Q: What surface does this nanobody cover on its target, the YolD-like protein from Virgibacillus? These are the starting sequences.

Target: MSKDRGTIKWASLMLPEHVKLLQDMWRDDYRMSRPVLDSQETEMLNAQILEAFEYKSAISVSIYSDGTVINRLGIITKLDSQTNNVILQLTDSTQITIAFDDILSITIR

Nanobody: QVQLQESGGGLVQPGGSLRLSCAASGSISIIYATGWYRQPPGKQREWVATIYFFSRTDYADSVKGRFAISRDNAKNTVYLQMNDLKPEDTAVYYCNAITSLSSSWGQGTQVTVSS

This is the structural model for those sequences.
């Protein structure tokens, strides 16, 4: 038997907390779990990132972000082995910081 | 070429501990990974542990839970903490560093576990 969750009046949906609740329900339905790389995949990714940095290659990076996979284009400008971060300069000159553990793959353009 | 120097080996009783060091020097390229290997008497060299640039680590099954690999970037040194040592751990221990162009080996340090 369906209850009031599926019949919330339109006026109730205008409240900010109700909008957030609906968004959280839909997000949870479509989230993927974080992919886990095995030892061989991690070793290859480690080498590919370092090589791309040394040669300043233009790359496409696949990144796990908040339940989804996103892609970014750019050049690696900095590596930090203590924080395990990669700094990617995007084509618009914006820099983003990416945790190594969030990188799934890279591809040389 | 990166040059590597191992130290910290010695004679220890079963159940004891040692910490090996692998200090890197020379023309320092980016080191992609540093590994520890060992050669037991009369046997072929075998892999022990690896630490990658991004600090992920891998271990051979025979040493998991007893050995820990770590790195001090300020000293350009990789360590192997060896605990609960067994006679089977007796070997010459070598470190190996991998760069984009080559790999380099140290000269080795002897570890002897004997009652």
């Amino acid at each position: 038997m369906s209850k009031d969750r599926g019949t919330i009046k339109w006026a109730s949906l205008m409240l900010p907390e109700h909008v957030k609740l609906l968004q959280d329900m839909w997000r949870d339905d479509y989230r993927m779990s974080r992919p886990v790389l095995d030892s061989q995949e991690t070793e290859m990714l480690n080498a590919q990132i370092l090589e791309a940095f040394e040669y300043k290659s233009a790359i496409s990076v696949s990144i796990y972000s908040d339940g989804t996979v996103i892609n970014r284009l750019g050049i690696i400008t900095k590596l930090d082995s203590q924080t395990n971060n990669v700094i990617l300069q995007l084509t618009d000159s914006t820099q983003i910081t990416i945790a190594f553990d969030d990188i799934l793959s890279i591809t040389i353009r | 070429q990166v040059q590597l120097q191992e130290s910290g080996g010695g004679l220890v009783q079963p159940g004891g501990s040692l910490r090996l060091s692998c200090a890197a020097s020379g023309s320092i390229s980016i080191i992609y990974a540093t590994g520890w290997y060992r050669q037991p008497p009369g046997k072929q060299r075998e892999w022990v542990a690896t630490i990658y640039f991004f600090s992920r680590t891998d271990y051979a099954d025979s040493v998991k839970g007893r050995f820990a690999i770590s790195r001090d970037n300020a000293k350009n040194t990789v360590y192997l903490q060896m605990n609960d040592l067994k006679p089977e751990d007796t070997a010459v221990y070598y470190c190996n560093a991998i760069t984009s162009l080559s790999s380099s080996w140290g000269q080795g340090t002897q570890v002897t576990v004997s009652s």

A: It covers one face of a helix, from target T42 to E54, and a neighbouring patch that includes target L79, S81, N84, V86 and F100. Numbering runs sequentially along each chain, not by an antibody scheme, and all mutations are in the nanobody. Every structure and outcome here is a model's prediction, not a measurement.

Q: Is predicted binding enhanced by I30F?

A: No, greatly diminished. I30, in CDR1, rests against target L50, F53 and E54. With phenylalanine the model cannot place the nanobody reliably, so the ring may be too bulky here.

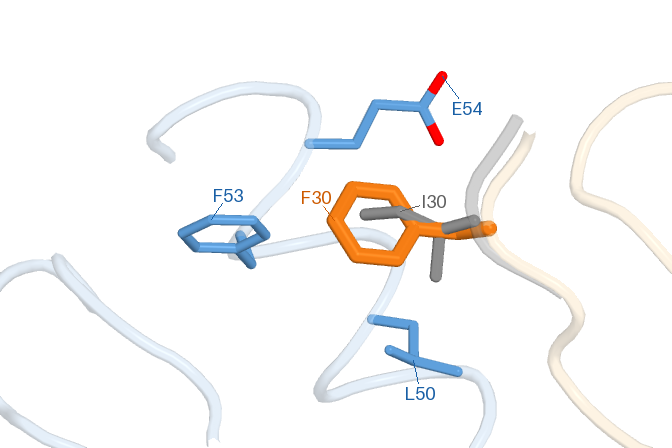
I30F beside target L50, F53 and E54, with the old side chain gray, the new one orange and target residues blue. Here and below, any dashes link polar atoms that lie close in one sampled model; the text counts only contacts that most of the models share.

Q: Give me a call on R56I: keep, cut or indifferent?

A: Indifferent; predicted binding is flat, and R56 stays. Both residues at this CDR2 position touch target T42 and F100, suggesting that the contact relies on hydrocarbon more than charge.

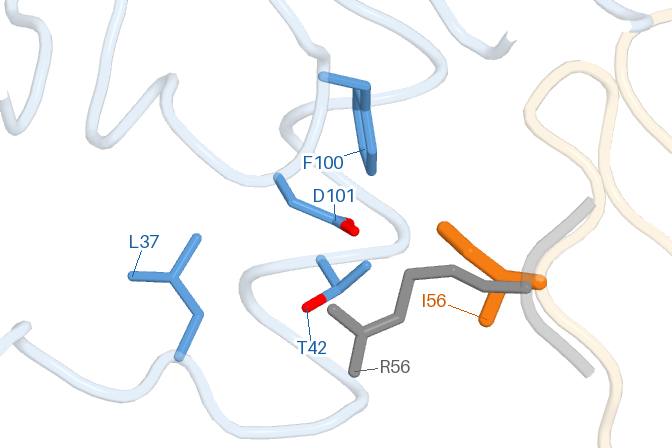
R56I with target T42, F100 and D101.

Q: How does S100K affect the computed favourability of binding?

A: It drops sharply. S100, in CDR3, hydrogen-bonds to target E54. Lysine makes that a salt bridge and reaches target Y55, but nanobody Y32 and S55 lose their hydrogen bonds to the target backbone at E51 and S81. The longer side chain may nudge the nanobody out of position.

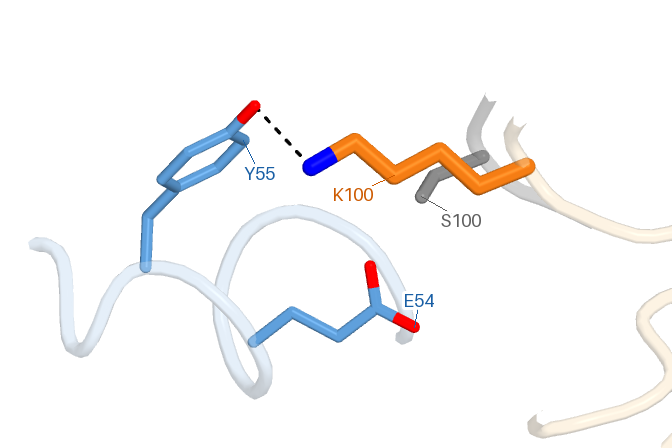
S100K with target E54 and Y55.

Q: Tighter or looser after F53L/S100G?

A: Much looser, by prediction, with no dependable pose. Nanobody F53, in CDR2, lay against target L50, L79 and S81. Leucine offers less surface, and glycine lacks the hydroxyl that bonded to target E54. Either could be responsible.

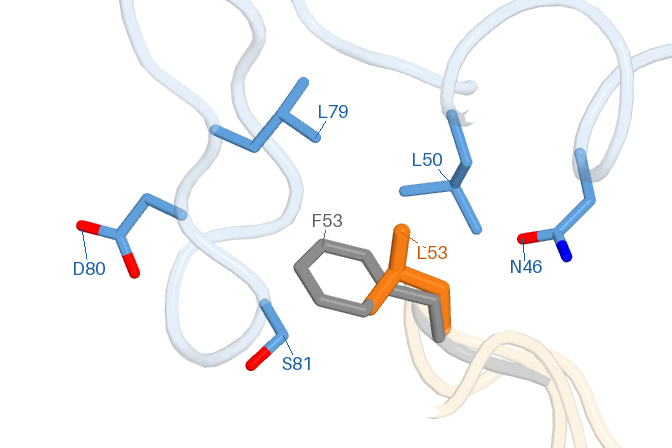
F53L laid onto the earlier pose, near target L50, L79 and S81.

Q: Does Y32D enhance binding in the model?

A: No, it reduces it. Y32, in CDR1, lies over target A47 and L50 and hydrogen-bonds to target E54 and the backbone of E51. Aspartate keeps only the L50 contact and a main-chain bond to target N46. Nanobody I30 also slips off target E54.

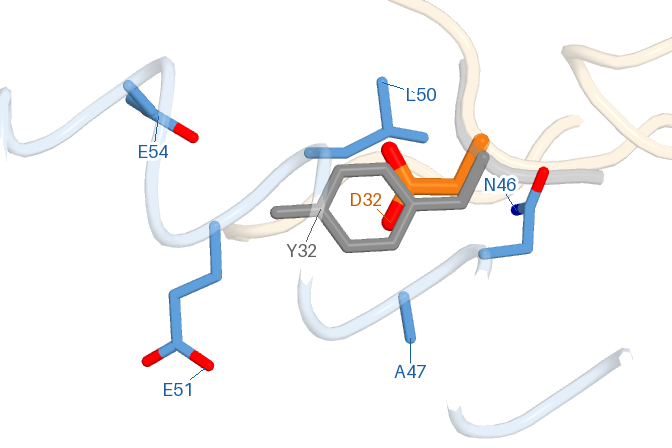
Y32D with target N46, A47, L50, E51 and E54.

Q: Is binding expected to be enhanced by Y32N?

A: No, diminished. Neutral asparagine loses the same contacts as aspartate, which points to the missing ring and reach more than to charge repulsion.

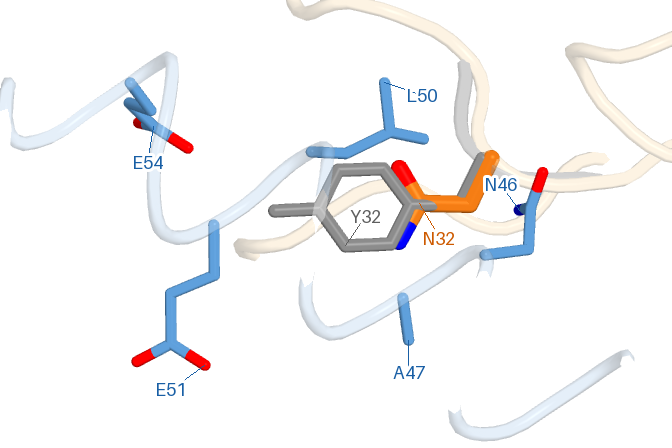
Y32N with target N46, A47, L50, E51 and E54.

Q: What is the call on Y52N/F54I?

A: Cut; predicted binding worsens greatly, and the placement becomes uncertain. In CDR2, Y52 covered target E43 and N46, while F54 nestled among target I49, N84, V86 and F100. Both replacements shed nonpolar surface, but their effects cannot be separated.

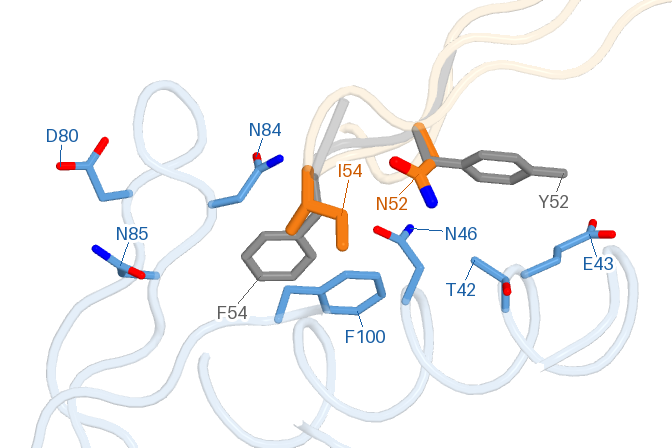
Y52N/F54I laid onto the earlier pose, near target E43, N46, N84 and F100.

Q: What does I30S do to the computed favourability of binding?

A: It falls steeply, and no convincing complex forms. Serine is probably too small and polar to cover target L50 and F53. Taken with I30F, this suggests a close fit for isoleucine.

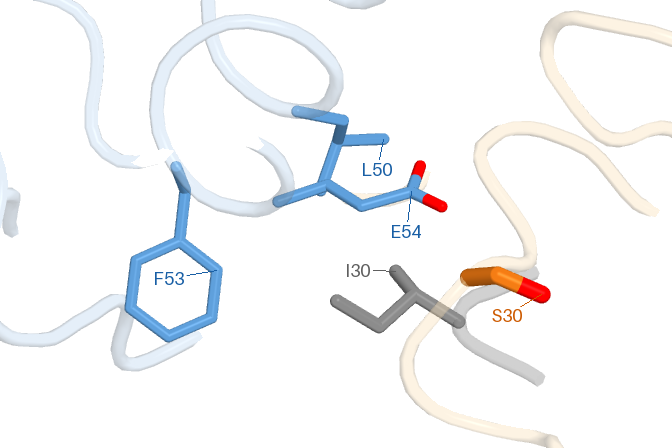
I30S with target L50, F53 and E54.

Q: Tighter or looser after I98K?

A: Tighter, the model predicts, and this mutant becomes the running best. I98, in CDR3, had no lasting target contact, whereas lysine forms a salt bridge with target E43, a plausible source of the gain. Nearby, nanobody Y52 picks up target T42 and S55 gains a backbone bond to target N84, though Y32 gives up its bonds to target N46 and E51.

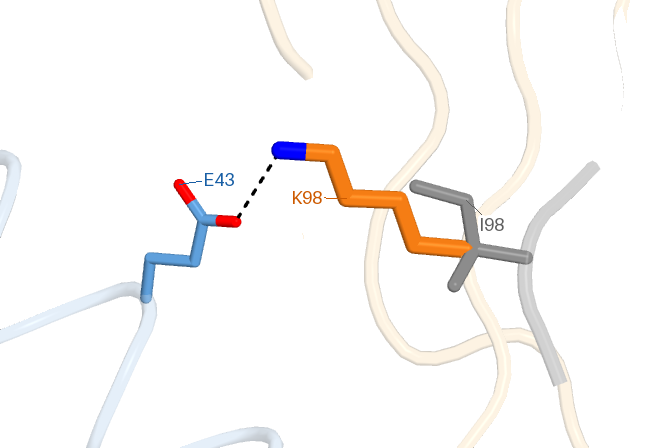
I98K with target E43.

Q: On that design, does F54R/D58E enhance predicted binding?

A: No, it reduces it severely, leaving no trustworthy pose. Nanobody F54 sat among target I49, L79, V86 and F100, an oily setting for a charged arginine. D58, also in CDR2, hydrogen-bonded to target S39, so its lengthening could contribute too.

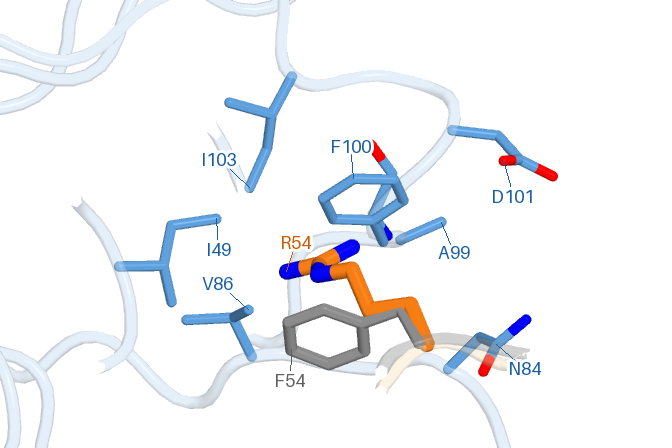
F54R laid onto the earlier pose, near target I49, V86 and F100.

Q: Is modelled binding enhanced by F54W/D58Q?

A: No, greatly diminished, and the pose is again uncertain. Tryptophan stays aromatic but may overfill the pocket by target V86 and F100. Glutamine may disturb the bond to target S39, so neither can be blamed alone.

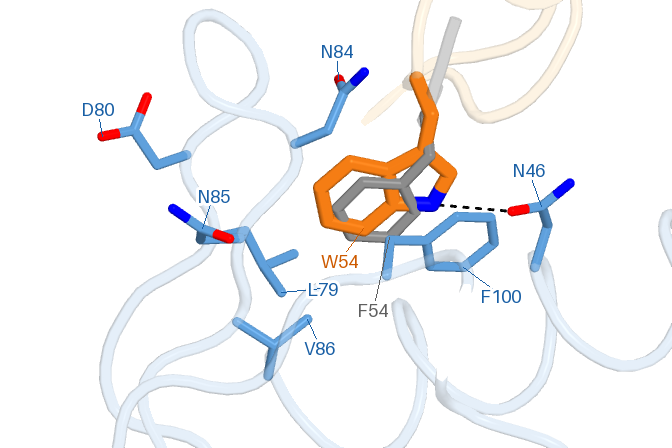
F54W with target L79, N84, V86 and F100.

Q: Keep, cut or indifferent on F53I?

A: Cut; predicted binding is far worse. The ring lay against target L50, L79 and S81, but isoleucine only grazes target N46, L79 and S81. Backbone bonds from nanobody I30, F54 and S55 vanish too, although F54 finds new contacts at target S81 and N84. The broad ring seems to brace the interface.

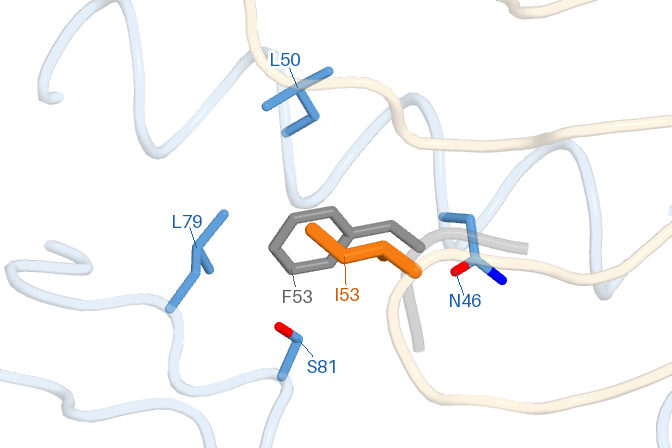
F53I with target N46, L50, L79 and S81.

Q: How is the computed favourability of binding affected by Y32L?

A: It goes far down, and the model settles on no clear placement. Tyrosine spanned target E43, N46, A47 and L50. Since leucine fares poorly like the two short polar residues, hydrophobicity alone apparently cannot replace the ring.

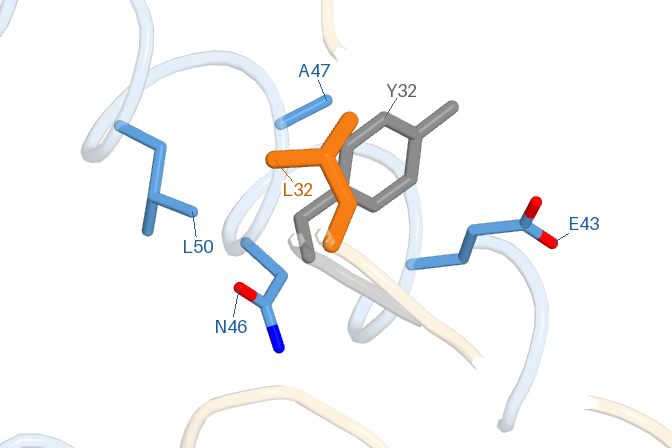
Y32L with target E43, N46, A47 and L50.

Q: Tighter or looser after D58Y/S100R?

A: Looser, by prediction. Tyrosine replaces one bond to target S39 with contacts across target D38, S39 and T42 and several hydrogen bonds. Arginine forms a salt bridge with target E54 and reaches Y55, while nanobody I30 loses its backbone bond to that glutamate. The echo of S100K makes arginine a suspect, though an unconfirmed one.

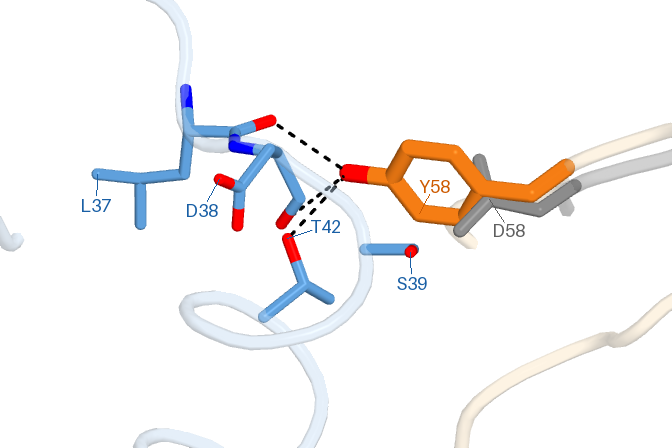
D58Y with target L37, D38, S39 and T42.

Q: Does D58F enhance binding in the model?

A: Yes, and it joins I98K in the running best. The hydrogen bond to target S39 gives way to a ring lying across target D38, S39 and T42, and nanobody Y52 gains a bond to target E43. Covering this surface, and removing an acid near target D38, may be worth more than the lost bond.

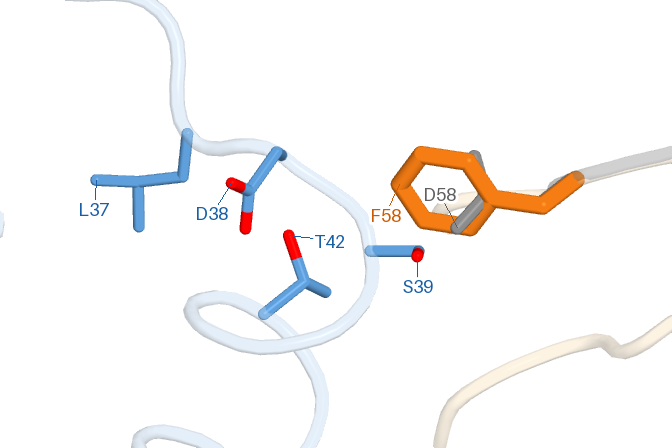
D58F with target L37, D38, S39 and T42.

Q: Is predicted binding enhanced by I31Y?

A: No, greatly diminished. This CDR1 position only brushes target L50 with either residue. Nanobody I30 loses its backbone bond to target E54, hinting at a disturbed loop, but the contacts do not explain so large a drop.

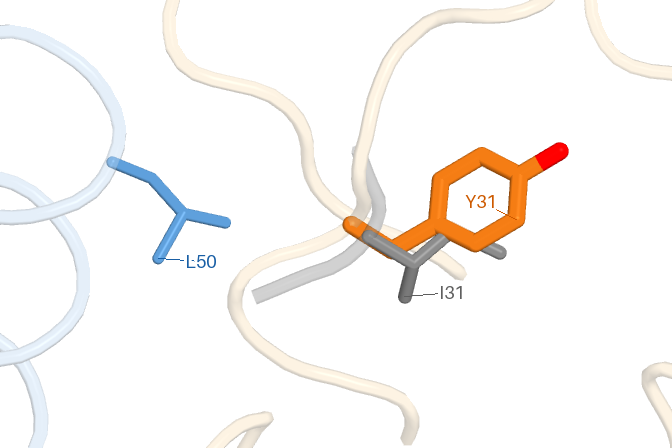
I31Y with target L50.

Q: Your call on I30N/F58M?

A: Cut; expected binding worsens a great deal. Asparagine hydrogen-bonds to target E54 but abandons target L50 and F53. Methionine keeps target S39 and T42 but misses D38. Nanobody Y52 and S100 also lose their bonds to target E43 and E54. Both mutations reduce coverage, so the blame may be shared.

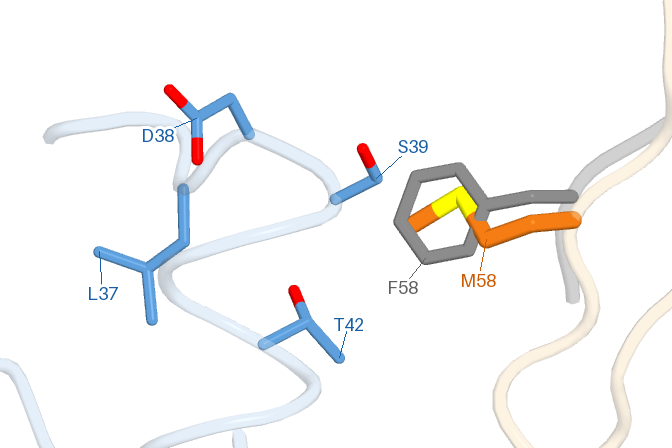
F58M with target D38, S39 and T42.

Q: Where does the computed favourability go with I30Y/F58Y?

A: Down. Y58 keeps the ring's contacts and adds a hydrogen bond to target T42. Y30 touches target F53 and E54 but loses L50 and the backbone bond to E54. Earlier mutants make position 30 the likelier cause, though this pair cannot prove it.

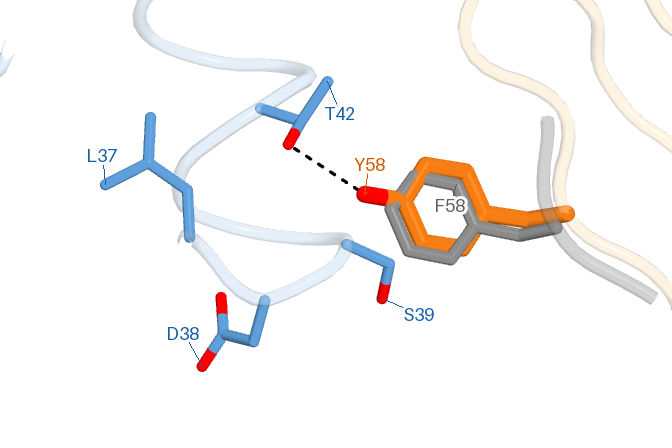
F58Y with target D38, S39 and T42.

Q: Tighter or looser after Y52L/S55A?

A: Tighter, as predicted, so both enter the running best. Leucine still covers target T42, E43 and N46, without the hydrogen bond to E43. Alanine, in CDR2, gives up bonds to target S81 and N84 and only skims the latter. Nanobody F58 leaves target D38 and I30 trades its bond to target E54 for simple contact, but Y32 regains its bonds to target N46 and E51. The smaller side chains may let the nanobody seat better, though neither earns the credit alone.

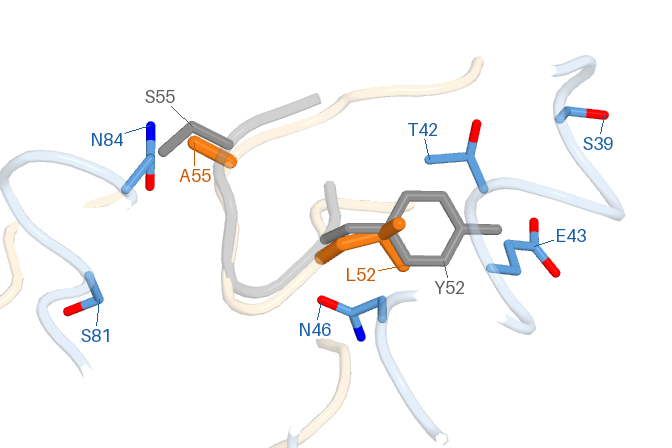
Y52L/S55A with target T42, E43, N46, S81 and N84.

Q: Which design is best overall?

A: The one carrying Y52L/S55A/D58F/I98K. It is predicted to bind far better than the start, with a confidently modelled interface.

Final nanobody: QVQLQESGGGLVQPGGSLRLSCAASGSISIIYATGWYRQPPGKQREWVATILFFARTFYADSVKGRFAISRDNAKNTVYLQMNDLKPEDTAVYYCNAKTSLSSSWGQGTQVTVSS

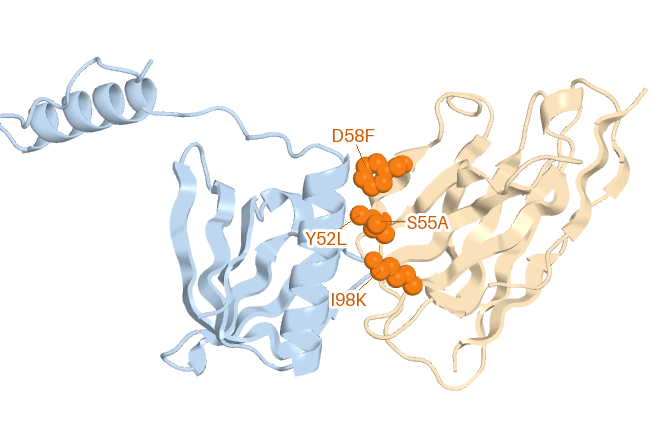
The final complex, with the target pale blue, the nanobody pale orange and side chains that differ from the start as orange spheres.

Q: What does this target want from a binder?

A: The predictions favour close-fitting nonpolar and aromatic side chains around target L50. That means isoleucine at nanobody position 30, tyrosine at 32 along the helix, and phenylalanine at 53, reaching target L79. They also favour keeping phenylalanine at 54, by target I49, V86 and F100, although it was only changed alongside other mutations.

Toward the start of the helix, they favour phenylalanine at nanobody position 58 over target S39 and T42, and leucine at 52 paired with alanine at 55. Lysine at 98 helps, though its salt bridge to target E43 is not among the final design's steady contacts. Position 56 accepts arginine or isoleucine.

They disfavour replacing the rings at nanobody positions 32 and 53, putting small polar or aromatic residues at 30, enlarging 31 to tyrosine, and swapping the serine at 100 for a long basic residue. An added salt bridge or hydrogen bond seems a poor trade when it unsettles the rest of the interface.